Mutating an antibody Fv against a Streptomyces SUKH-3 domain-containing protein

The target was a SUKH-3 domain-containing protein from Streptomyces, with this sequence: MLVPPPGPFDAAVRFITTYGLLNLTHPSDPESKLITNPTGGYEGDFGEIADLSRELGKRLFRIGYDLPDAGIFVVAEDGEFYCIHHAGVHYLGSDEFEFFGNWVKGDMQSV

The starting Fv, numbered sequentially along each chain: VH: QVQLQESGPGLVKPSETLSLTCTVSGGSITRSSYYWTWIRQSPGKGLEWIGHIHYSGSTNYNPSLKSRLTISIDTSKTQFSLKLSSVTAADTAIYYCVRQALPIGLDIWGQGTMVTVSS VL: DIQMTQSPSSLSASVGDRVTITCQASQDVNGYLNWYQQKPGKAPKLLIYDIVMLETGVPSRFSGSGSGTDFTFTISSLQPEDIATYFCQHNYDKSSAFGGGTKVEIK

Here is the predicted structure of the unmutated complex.
């Protein structure tokens, strides 16, 4: 029996309909980019996302990735934002204003 | 801005080793997404991916060239290089060094350098 | 090895025409599909990545679509400066390959 793919939860739908498919260049670093493409990303990132979802006890949805440091960005069903990175997992805020602001400032709280 | 520049001999004798260096300026070569790539192009064969190297030293090579191919990186000189041994006329091409920004693609290209394999 | 089959190999169209180029991969490339433009005597230039995403500074008349193994590149209204050869490329599974290219000319 085929299981249909899970649909995105409300927080993910709201983010993607407003900010999806953007290529955002960091204002202070032209090499730094945030790509809000939920269907693009690094090979193996679904496994990383699944591991974090289990650890947090929350559903997560991929909302994009960054360059050049290969971060995976996700939103949780409660509206919280995280980055999965080779150096660890970082909390990026509880709404989109905090998310974008913390990305621009480089303010990330290790999880 | 980040720039890539190929250098090396434009003429190589058959059976010898083709050796090229790419100098990267205006940016870092030690970032997780960047793969430092060699691409070649000939009138008969089009664009051919040769291989790439990550600053960690990890490499991936085109299987058709792998037995003759070495790609190296020198982070202190901000350079990476290509050595292709036992060349023949089939290796005559324009050689490009290129930054690959995975998962995106080949976003910054050198000008290319013509290498002719001839007696 | 994933092979990329691109068609047509060349086409000729008038300014303002819609141009469509197709690319087929021998197996699923998991969304790692790009399009490049190469003008005579120049290095290729990245236009489209992630199948659909425009690189910075690329005009909106260029677009990409497709999924799985079948991909399409479109110029909605051909301009004289679009005379070039266009290539698809995959970046999947620690490997890469290009399509054979499509030379676009103005009638």
């Amino acid at each position: 029996m085929l299981v249909p793919p899970p649909g995105p939860f409300d927080a993910a739908v709201r983010f993607i309909t407003t900010y999806g498919l953007l290529n955002l260049t960091h204002p202070s670093d032209p090499e730094s980019k945030l790509i809000t493409n939920p269907t693009g990303g690094y090979e193996g990132d679904f496994g990383e996302i699944a591991d974090l979802s289990r650890e947090l006890g929350k559903r997560l949805f991929r909302i994009g990735y960054d360059l050049p440091d290969a971060g995976i960005f996700v939103v949780a069903e409660d509206g919280e934002f995280y980055c999965i990175h080779h150096a660890g997992v970082h909390y990026l805020g509880s709404d989109e204003f905090e998310f974008f602001g913390n990305w621009v400032k480089g303010d990330m709280q290790s999880v | 801005q980040v720039q890539l520049q190929e250098s090396g001999p434009g003429l190589v004798k058959p059976s010898e080793t083709l050796s090229l260096t790419c100098t990267v300026s205006g940016g870092s070569i030690t970032r997780s997404s960047y793969y430092w790539t060699w691409i070649r192009q000939s009138p008969g064969k089009g664009l051919e991916w040769i291989g790439h190297i990550h600053y960690s030293g990890s490499t991936n090579y085109n299987p058709s060239l792998k037995s003759r191919l070495t790609i190296s990186i020198d982070t202190s000189k901000t350079q990476f290089s290509l050595k292709l041994s036992s060349v023949t006329a089939a290796d005559t091409a324009i050689y490009y060094c290129v930054r690959q920004a995975l998962p995106i693609g080949l976003d910054i290209w050198g000008q290319g350098t013509m290498v002719t394999v001839s007696s | 090895d994933i092979q990329m089959t691109q068609s047509p190999s060349s086409l000729s169209a008038s300014v303002g025409d819609r141009v469509t180029i197709t690319c087929q991969a021998s197996q699923d490339v998991n969304g790692y599909l790009n399009w490049y433009q190469q003008k005579p005597g120049k290095a290729p230039k990245l236009l489209i990545y992630d199948i659909v995403m425009l690189e910075t500074g690329v005009p909106s008349r260029f677009s990409g679509s497709g999924s799985g193994t079948d991909f399409t590149f479109t110029i909605s209204s051909l301009q004289p400066e679009d005379i070039a050869t266009y290539f698809c490329q995959h970046n999947y599974d620690k490997s890469s390959a290009f399509g054979g290219g499509t030379k676009v000319e103005i009638k």

All structures and effects on binding described here were computed, and none was measured.

In the first round, light Glu55→Asp gave a large predicted loss. The glutamate, in CDR-L2, had formed a salt bridge with target Lys33, whereas the mutant could not be placed on the target with confidence. Aspartate keeps the charge but is one methylene shorter, so reach may have mattered, although an uncertain model cannot establish that. The starting design remained the parent sequence.

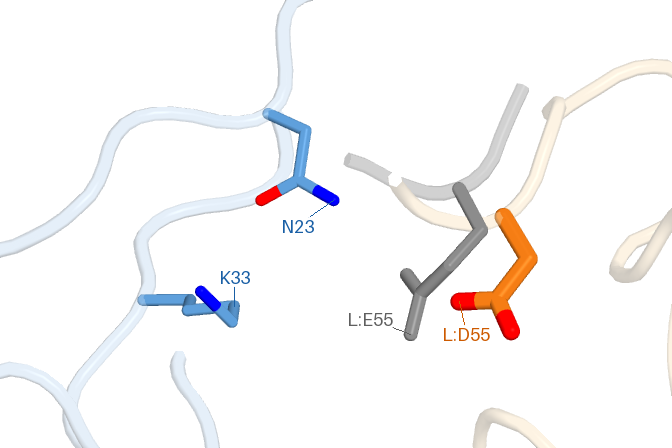
Light Glu55→Asp near target Asn23 and Lys33, with the old side chain in gray, the new one in orange and target residues in blue. These views use one predicted model apiece and draw its polar contacts as dashes; the text follows the consensus of the predictions, so the two can differ.

Light Tyr32→Phe, in CDR-L1, was predicted to bind more weakly and was not kept. The tyrosine had rested against target Gly41 and Glu43 while hydrogen-bonding to their backbone. Phenylalanine preserved the packing and extended it to target Tyr42, but it has no hydroxyl with which to make those bonds. This target loop appeared to need a polar partner as well as a ring.

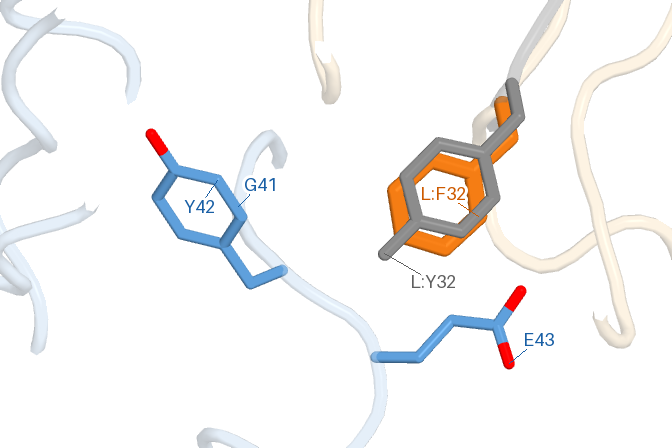
Light Tyr32→Phe with target Gly41, Tyr42 and Glu43.

Heavy Ser32→Pro, in CDR-H1, was superior by the score and entered the parent sequence. Serine had touched target Asp69 and made a main-chain hydrogen bond with target Pro68. Proline lost that bond, kept the contact with Asp69 and also reached target His86. The added packing, perhaps together with proline's stiffening of the loop, seems to have outweighed the lost bond.

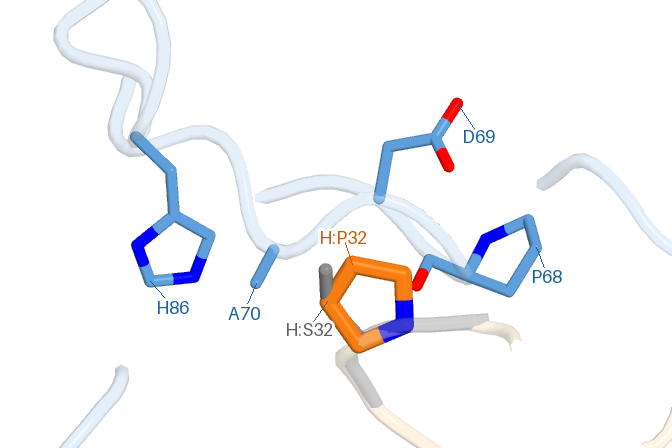
Heavy Ser32→Pro with target Pro68, Asp69, Ala70 and His86.

The next round tested light Asn91→Arg, in CDR-L3, which was predicted to diminish binding and was dropped. Asparagine had only grazed target Glu43. Arginine hydrogen-bonded to the backbone of target Gly41, and heavy Pro103 gained contact with target Leu67. However, light Tyr32 lost its bonds to the backbone of target Gly41 and Glu43, and light Asp50 lost its bond to target Tyr65. The long side chain probably made its own contact at its neighbors' expense.

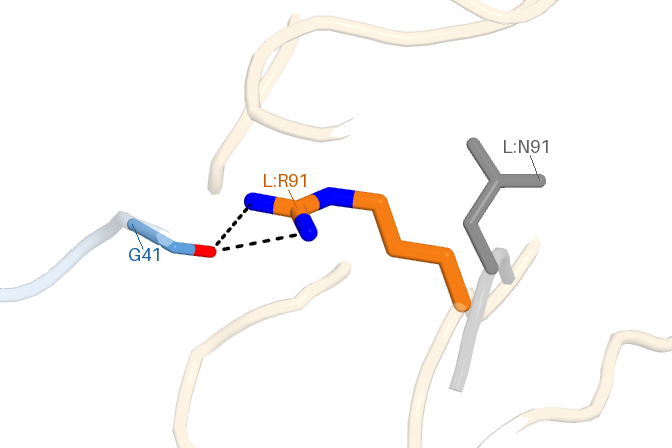
Light Asn91→Arg with target Gly41.

Heavy Leu102→Val, in CDR-H3, left predicted binding essentially unchanged, and the parent sequence retained leucine. Either residue hydrogen-bonded to target Tyr42 through its own main chain, an interaction that needs no particular side chain. Valine also packed against that tyrosine, without evident benefit.

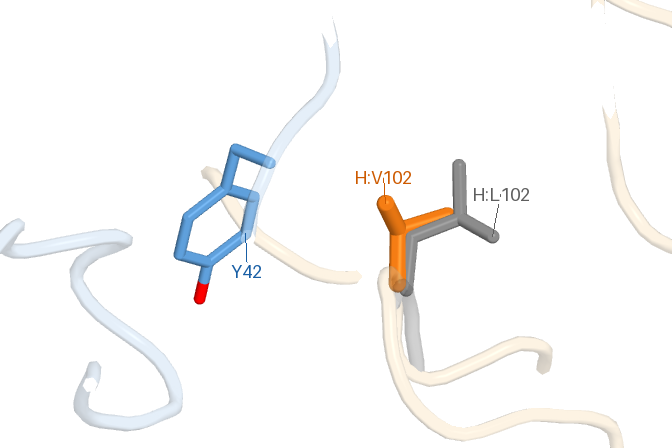
Heavy Leu102→Val with target Tyr42.

Light Tyr49→Asp + light Lys94→Leu was far inferior by the score, and neither mutation was kept. Tyr49, a framework residue, had hydrogen-bonded to target Asn23 and lain against target Ile35. Aspartate did neither and merely brushed target Tyr65, to which light Asp50 lost its bond. Position 94, in CDR-L3, scarcely met target Glu43 before or after. Replacing a ring with a charge beside a hydrophobic residue was the likelier cause, but this round could not separate the mutations.

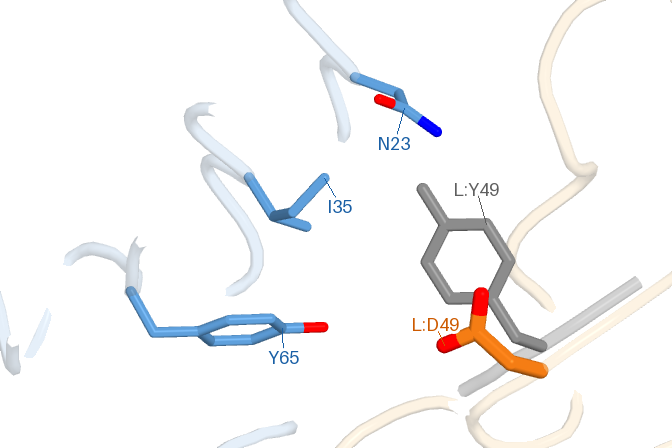
Light Tyr49→Asp with target Asn23, Ile35 and Tyr65.

Light Asp50→Glu + light Asp93→Asn produced a predicted gain, and both were carried forward. In CDR-L2, the longer glutamate preserved aspartate's hydrogen bonds to target Asn37 and Tyr65 and its packing on Tyr65, while adding contact with target Gly40 and a bond to the backbone of target Gly41. In CDR-L3, asparagine kept the main-chain bond to target Glu43 and removed a negative charge from beside that acidic residue. Heavy Ser33 also gained packing on target Leu67. Better reach and less repulsion were both plausible, and neither mutation could be credited alone.

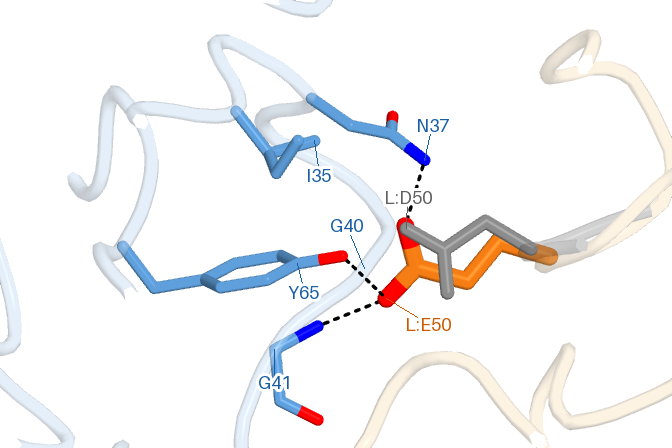
Light Asp50→Glu with target Ile35, Asn37, Gly40, Gly41 and Tyr65.

With light Met53→Gln, in CDR-L2, the Fv was predicted to bind much more weakly, so methionine stayed. It had nestled against target Leu21, Leu22 and Asn37, while the mutant yielded no reliable model of the complex. Glutamine is similar in length but ends in a polar amide, which would presumably be a poor match for the leucines.

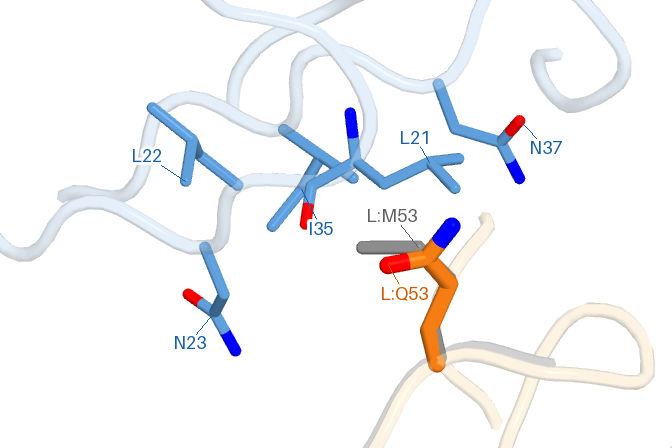
Light Met53→Gln, laid onto the earlier design's pose, with target Leu21, Leu22, Asn23, Ile35 and Asn37.

A large predicted loss followed light Glu50→Asn, and glutamate was retained. Of glutamate's contacts with target Asn37, Gly40, Gly41 and Tyr65, only the hydrogen bond to Tyr65 survived. Light Thr56 also lost a bond to target Lys33. Asparagine is about the size of the original aspartate, which had bonded to Asn37, so the carboxylate probably mattered in addition to length.

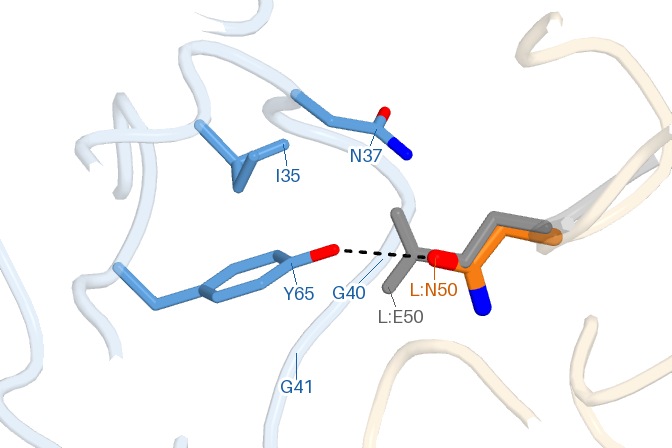
Light Glu50→Asn with target Ile35, Asn37, Gly40, Gly41 and Tyr65.

Heavy Pro103→Ala, in CDR-H3, was inferior by the score and was set aside. Proline had packed against target Gly41, Tyr42 and Tyr65, whereas alanine met only Tyr65, adding a main-chain hydrogen bond to it. Heavy Ala101 and Leu102 picked up packing on target Leu67 and Tyr42, respectively. Meanwhile, heavy Leu102 lost its bond to Tyr42, heavy Tyr34 its bond to target Glu31, and light Tyr49 its contact with target Ile35. These scattered shifts suggested that proline both filled space and held the loop in shape.

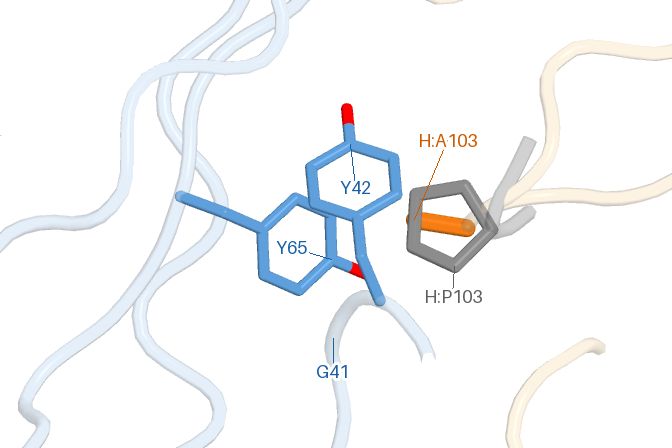
Heavy Pro103→Ala with target Gly41, Tyr42 and Tyr65.

Heavy Ser33→Tyr, in CDR-H1, was predicted to diminish binding, and serine stayed. Serine had packed on target Leu67 and Pro68 and hydrogen-bonded to target Tyr42 and the backbone of Pro68 and Ala70. Tyrosine lay against target Tyr42, Asp69 and Ala70 without any of those bonds. Heavy Tyr34 and Arg99 lost their polar links to target Glu31, and heavy Pro32 left Asp69, although light Thr56 gained a bond to target Asn23. The ring was probably too large for the place serine had occupied.

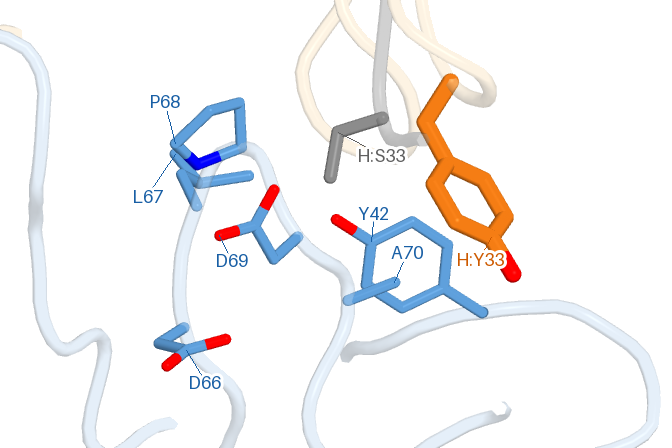
Heavy Ser33→Tyr with target Tyr42, Asp66, Leu67, Pro68, Asp69 and Ala70.

At the same position, heavy Ser33→Asn was far inferior by the score and was also discarded. Asparagine kept only the packing on target Pro68, and heavy Ile104 lost contact with target Ile35, while light Thr56 again bonded to target Asn23. Since asparagine is smaller than tyrosine yet fared worse, bulk alone could not explain both results. The site seemed to depend on the exact placement of serine's short hydroxyl.

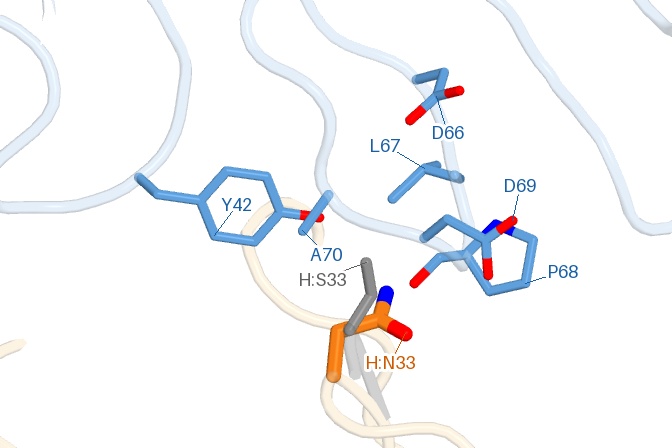
Heavy Ser33→Asn with target Tyr42, Asp66, Leu67, Pro68, Asp69 and Ala70.

Light Lys94→Leu, now tested alone, brought neither a predicted gain nor a loss and was not adopted. Lysine and leucine each made only glancing contact with target Glu43. Light Tyr32 lost packing on target Gly41 and light Thr56 its bond to target Lys33, at no apparent cost. Although the parent sequence had changed in between, this pointed to light Tyr49→Asp as the source of the earlier pair's large predicted loss.

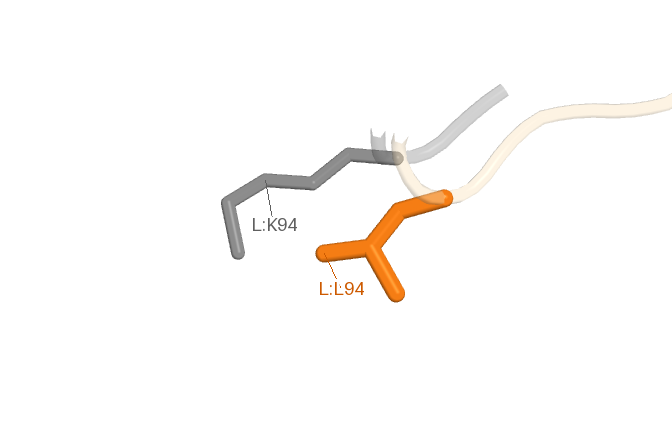
Light Lys94→Leu, with no target residue close enough to be drawn.

Light Tyr49→Phe was predicted to boost binding and joined the parent sequence. The ring still packed on target Ile35, but the hydroxyl's bond to target Asn23 was gone. Instead, Asn23 bonded to light Thr56 and the main chain of light Leu54, and the salt bridge between light Glu55 and target Lys33 was restored. Removing the hydroxyl may have let CDR-L2 settle against the target. Taken with the aspartate result, this suggested that the ring was the useful part of residue 49.

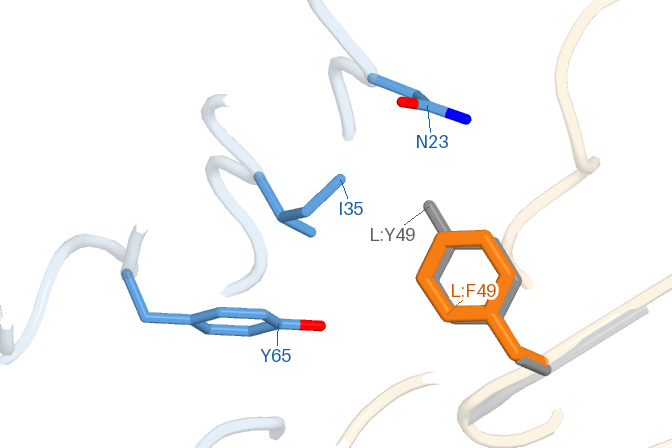
Light Tyr49→Phe with target Asn23, Ile35 and Tyr65.

The Fv carrying heavy Leu102→Gly was predicted to bind more tightly and became the parent sequence. Leucine's main-chain bond to target Tyr42 disappeared, and glycine hardly touched Tyr42 or target Leu67, while heavy Ser33 regained a bond to the backbone of target Ala70. The contacts did not readily explain the result. As valine had made no difference, glycine's backbone freedom or complete lack of a side chain may have eased the fit of the loop.

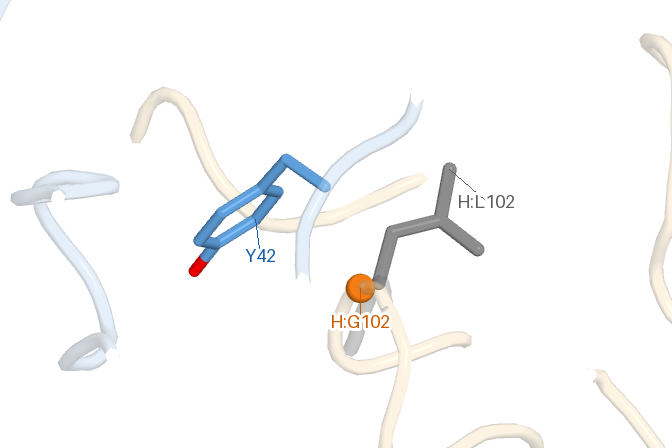
Heavy Leu102→Gly with target Tyr42.

Heavy Tyr34→Arg, in CDR-H1, led to a large predicted loss and was not kept. Tyrosine had hydrogen-bonded to target Glu31 and packed on target Pro68. Arginine formed a salt bridge with Glu31 and bonded to its backbone, but left Pro68. Heavy Arg31 switched its salt bridge from target Asp69 to target Asp29, heavy Pro32 lost contact with Asp69, and heavy Ser33 lost its bond to target Tyr42. An attractive charge pair had apparently pulled CDR-H1 out of position.

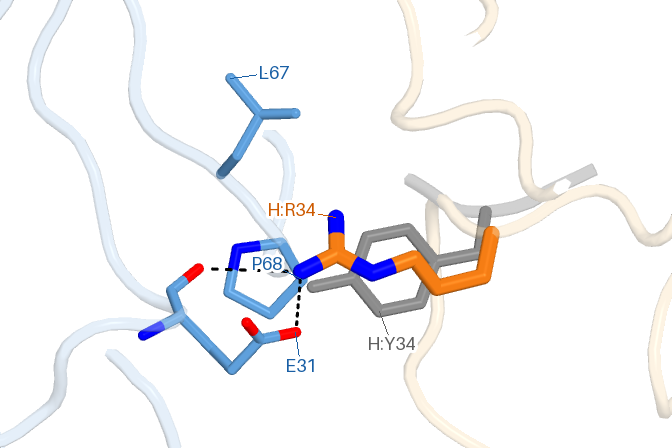
Heavy Tyr34→Arg with target Glu31, Leu67 and Pro68.

Heavy Arg99→Pro, in CDR-H3, was inferior by the score, so arginine remained. Its salt bridge with target Glu31 vanished, and proline made no consistent contact with the target. Heavy Arg31 paired with Glu31 in place of target Asp69. Heavy Ser33 gained packing on target Ala70 but lost its bonds to that residue's backbone and to target Tyr42. Arg99 may therefore have helped keep CDR-H1 in place by satisfying Glu31.

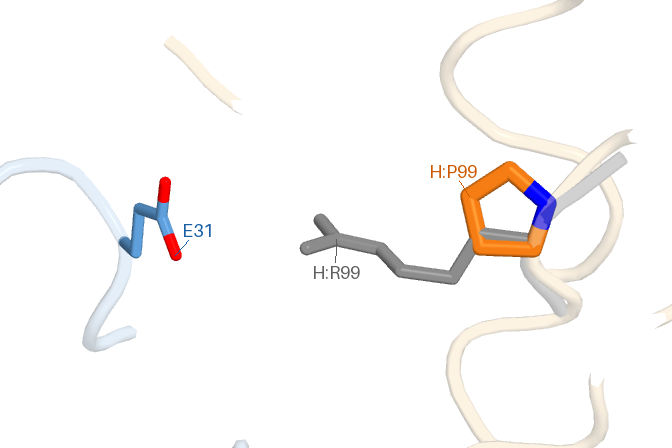
Heavy Arg99→Pro with target Glu31.

The best design overall carried heavy Ser32→Pro + heavy Leu102→Gly + light Tyr49→Phe + light Asp50→Glu + light Asp93→Asn. It was far superior to the starting design by the score, and its interface was modelled with confidence.

Its sequence: VH: QVQLQESGPGLVKPSETLSLTCTVSGGSITRPSYYWTWIRQSPGKGLEWIGHIHYSGSTNYNPSLKSRLTISIDTSKTQFSLKLSSVTAADTAIYYCVRQAGPIGLDIWGQGTMVTVSS VL: DIQMTQSPSSLSASVGDRVTITCQASQDVNGYLNWYQQKPGKAPKLLIFEIVMLETGVPSRFSGSGSGTDFTFTISSLQPEDIATYFCQHNYNKSSAFGGGTKVEIK

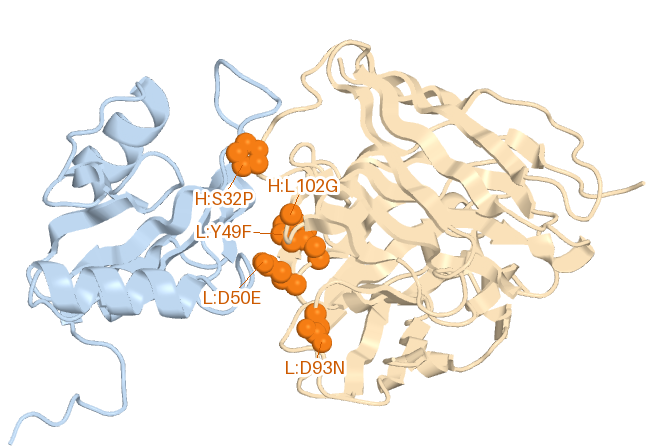
The whole final complex, with the target in pale blue, the binder in pale orange and the side chains that differ from the start as orange spheres.

On the heavy chain, the predictions favored small, closely fitting residues against the target loop around Pro68, with proline at 32 and serine at 33. Target Glu31 was best served by a tyrosine at 34, which also packed on target Pro68, and an arginine at 99. In CDR-H3, glycine was preferred at 102 and proline at 103, the latter packing against target Gly41, Tyr42 and Tyr65.

On the light chain, the predictions favored nonpolar side chains over the target's hydrophobic residues: phenylalanine at 49 against Ile35, and methionine at 53 against Leu21 and Leu22. The polar sites called for a tyrosine hydroxyl at 32 for the backbone of target Gly41 and Glu43, a carboxylate at 50 for target Asn37 and Tyr65, and glutamate at 55 for target Lys33. Glutamate at 50 and neutral asparagine at 93 were favored as a pair. The predictions argued against shortening the acid at light 55, placing polar or charged groups on the hydrophobic patches, enlarging heavy Ser33, and adding arginines at heavy 34 or light 91, where new bonds came at the cost of those their neighbors had already made.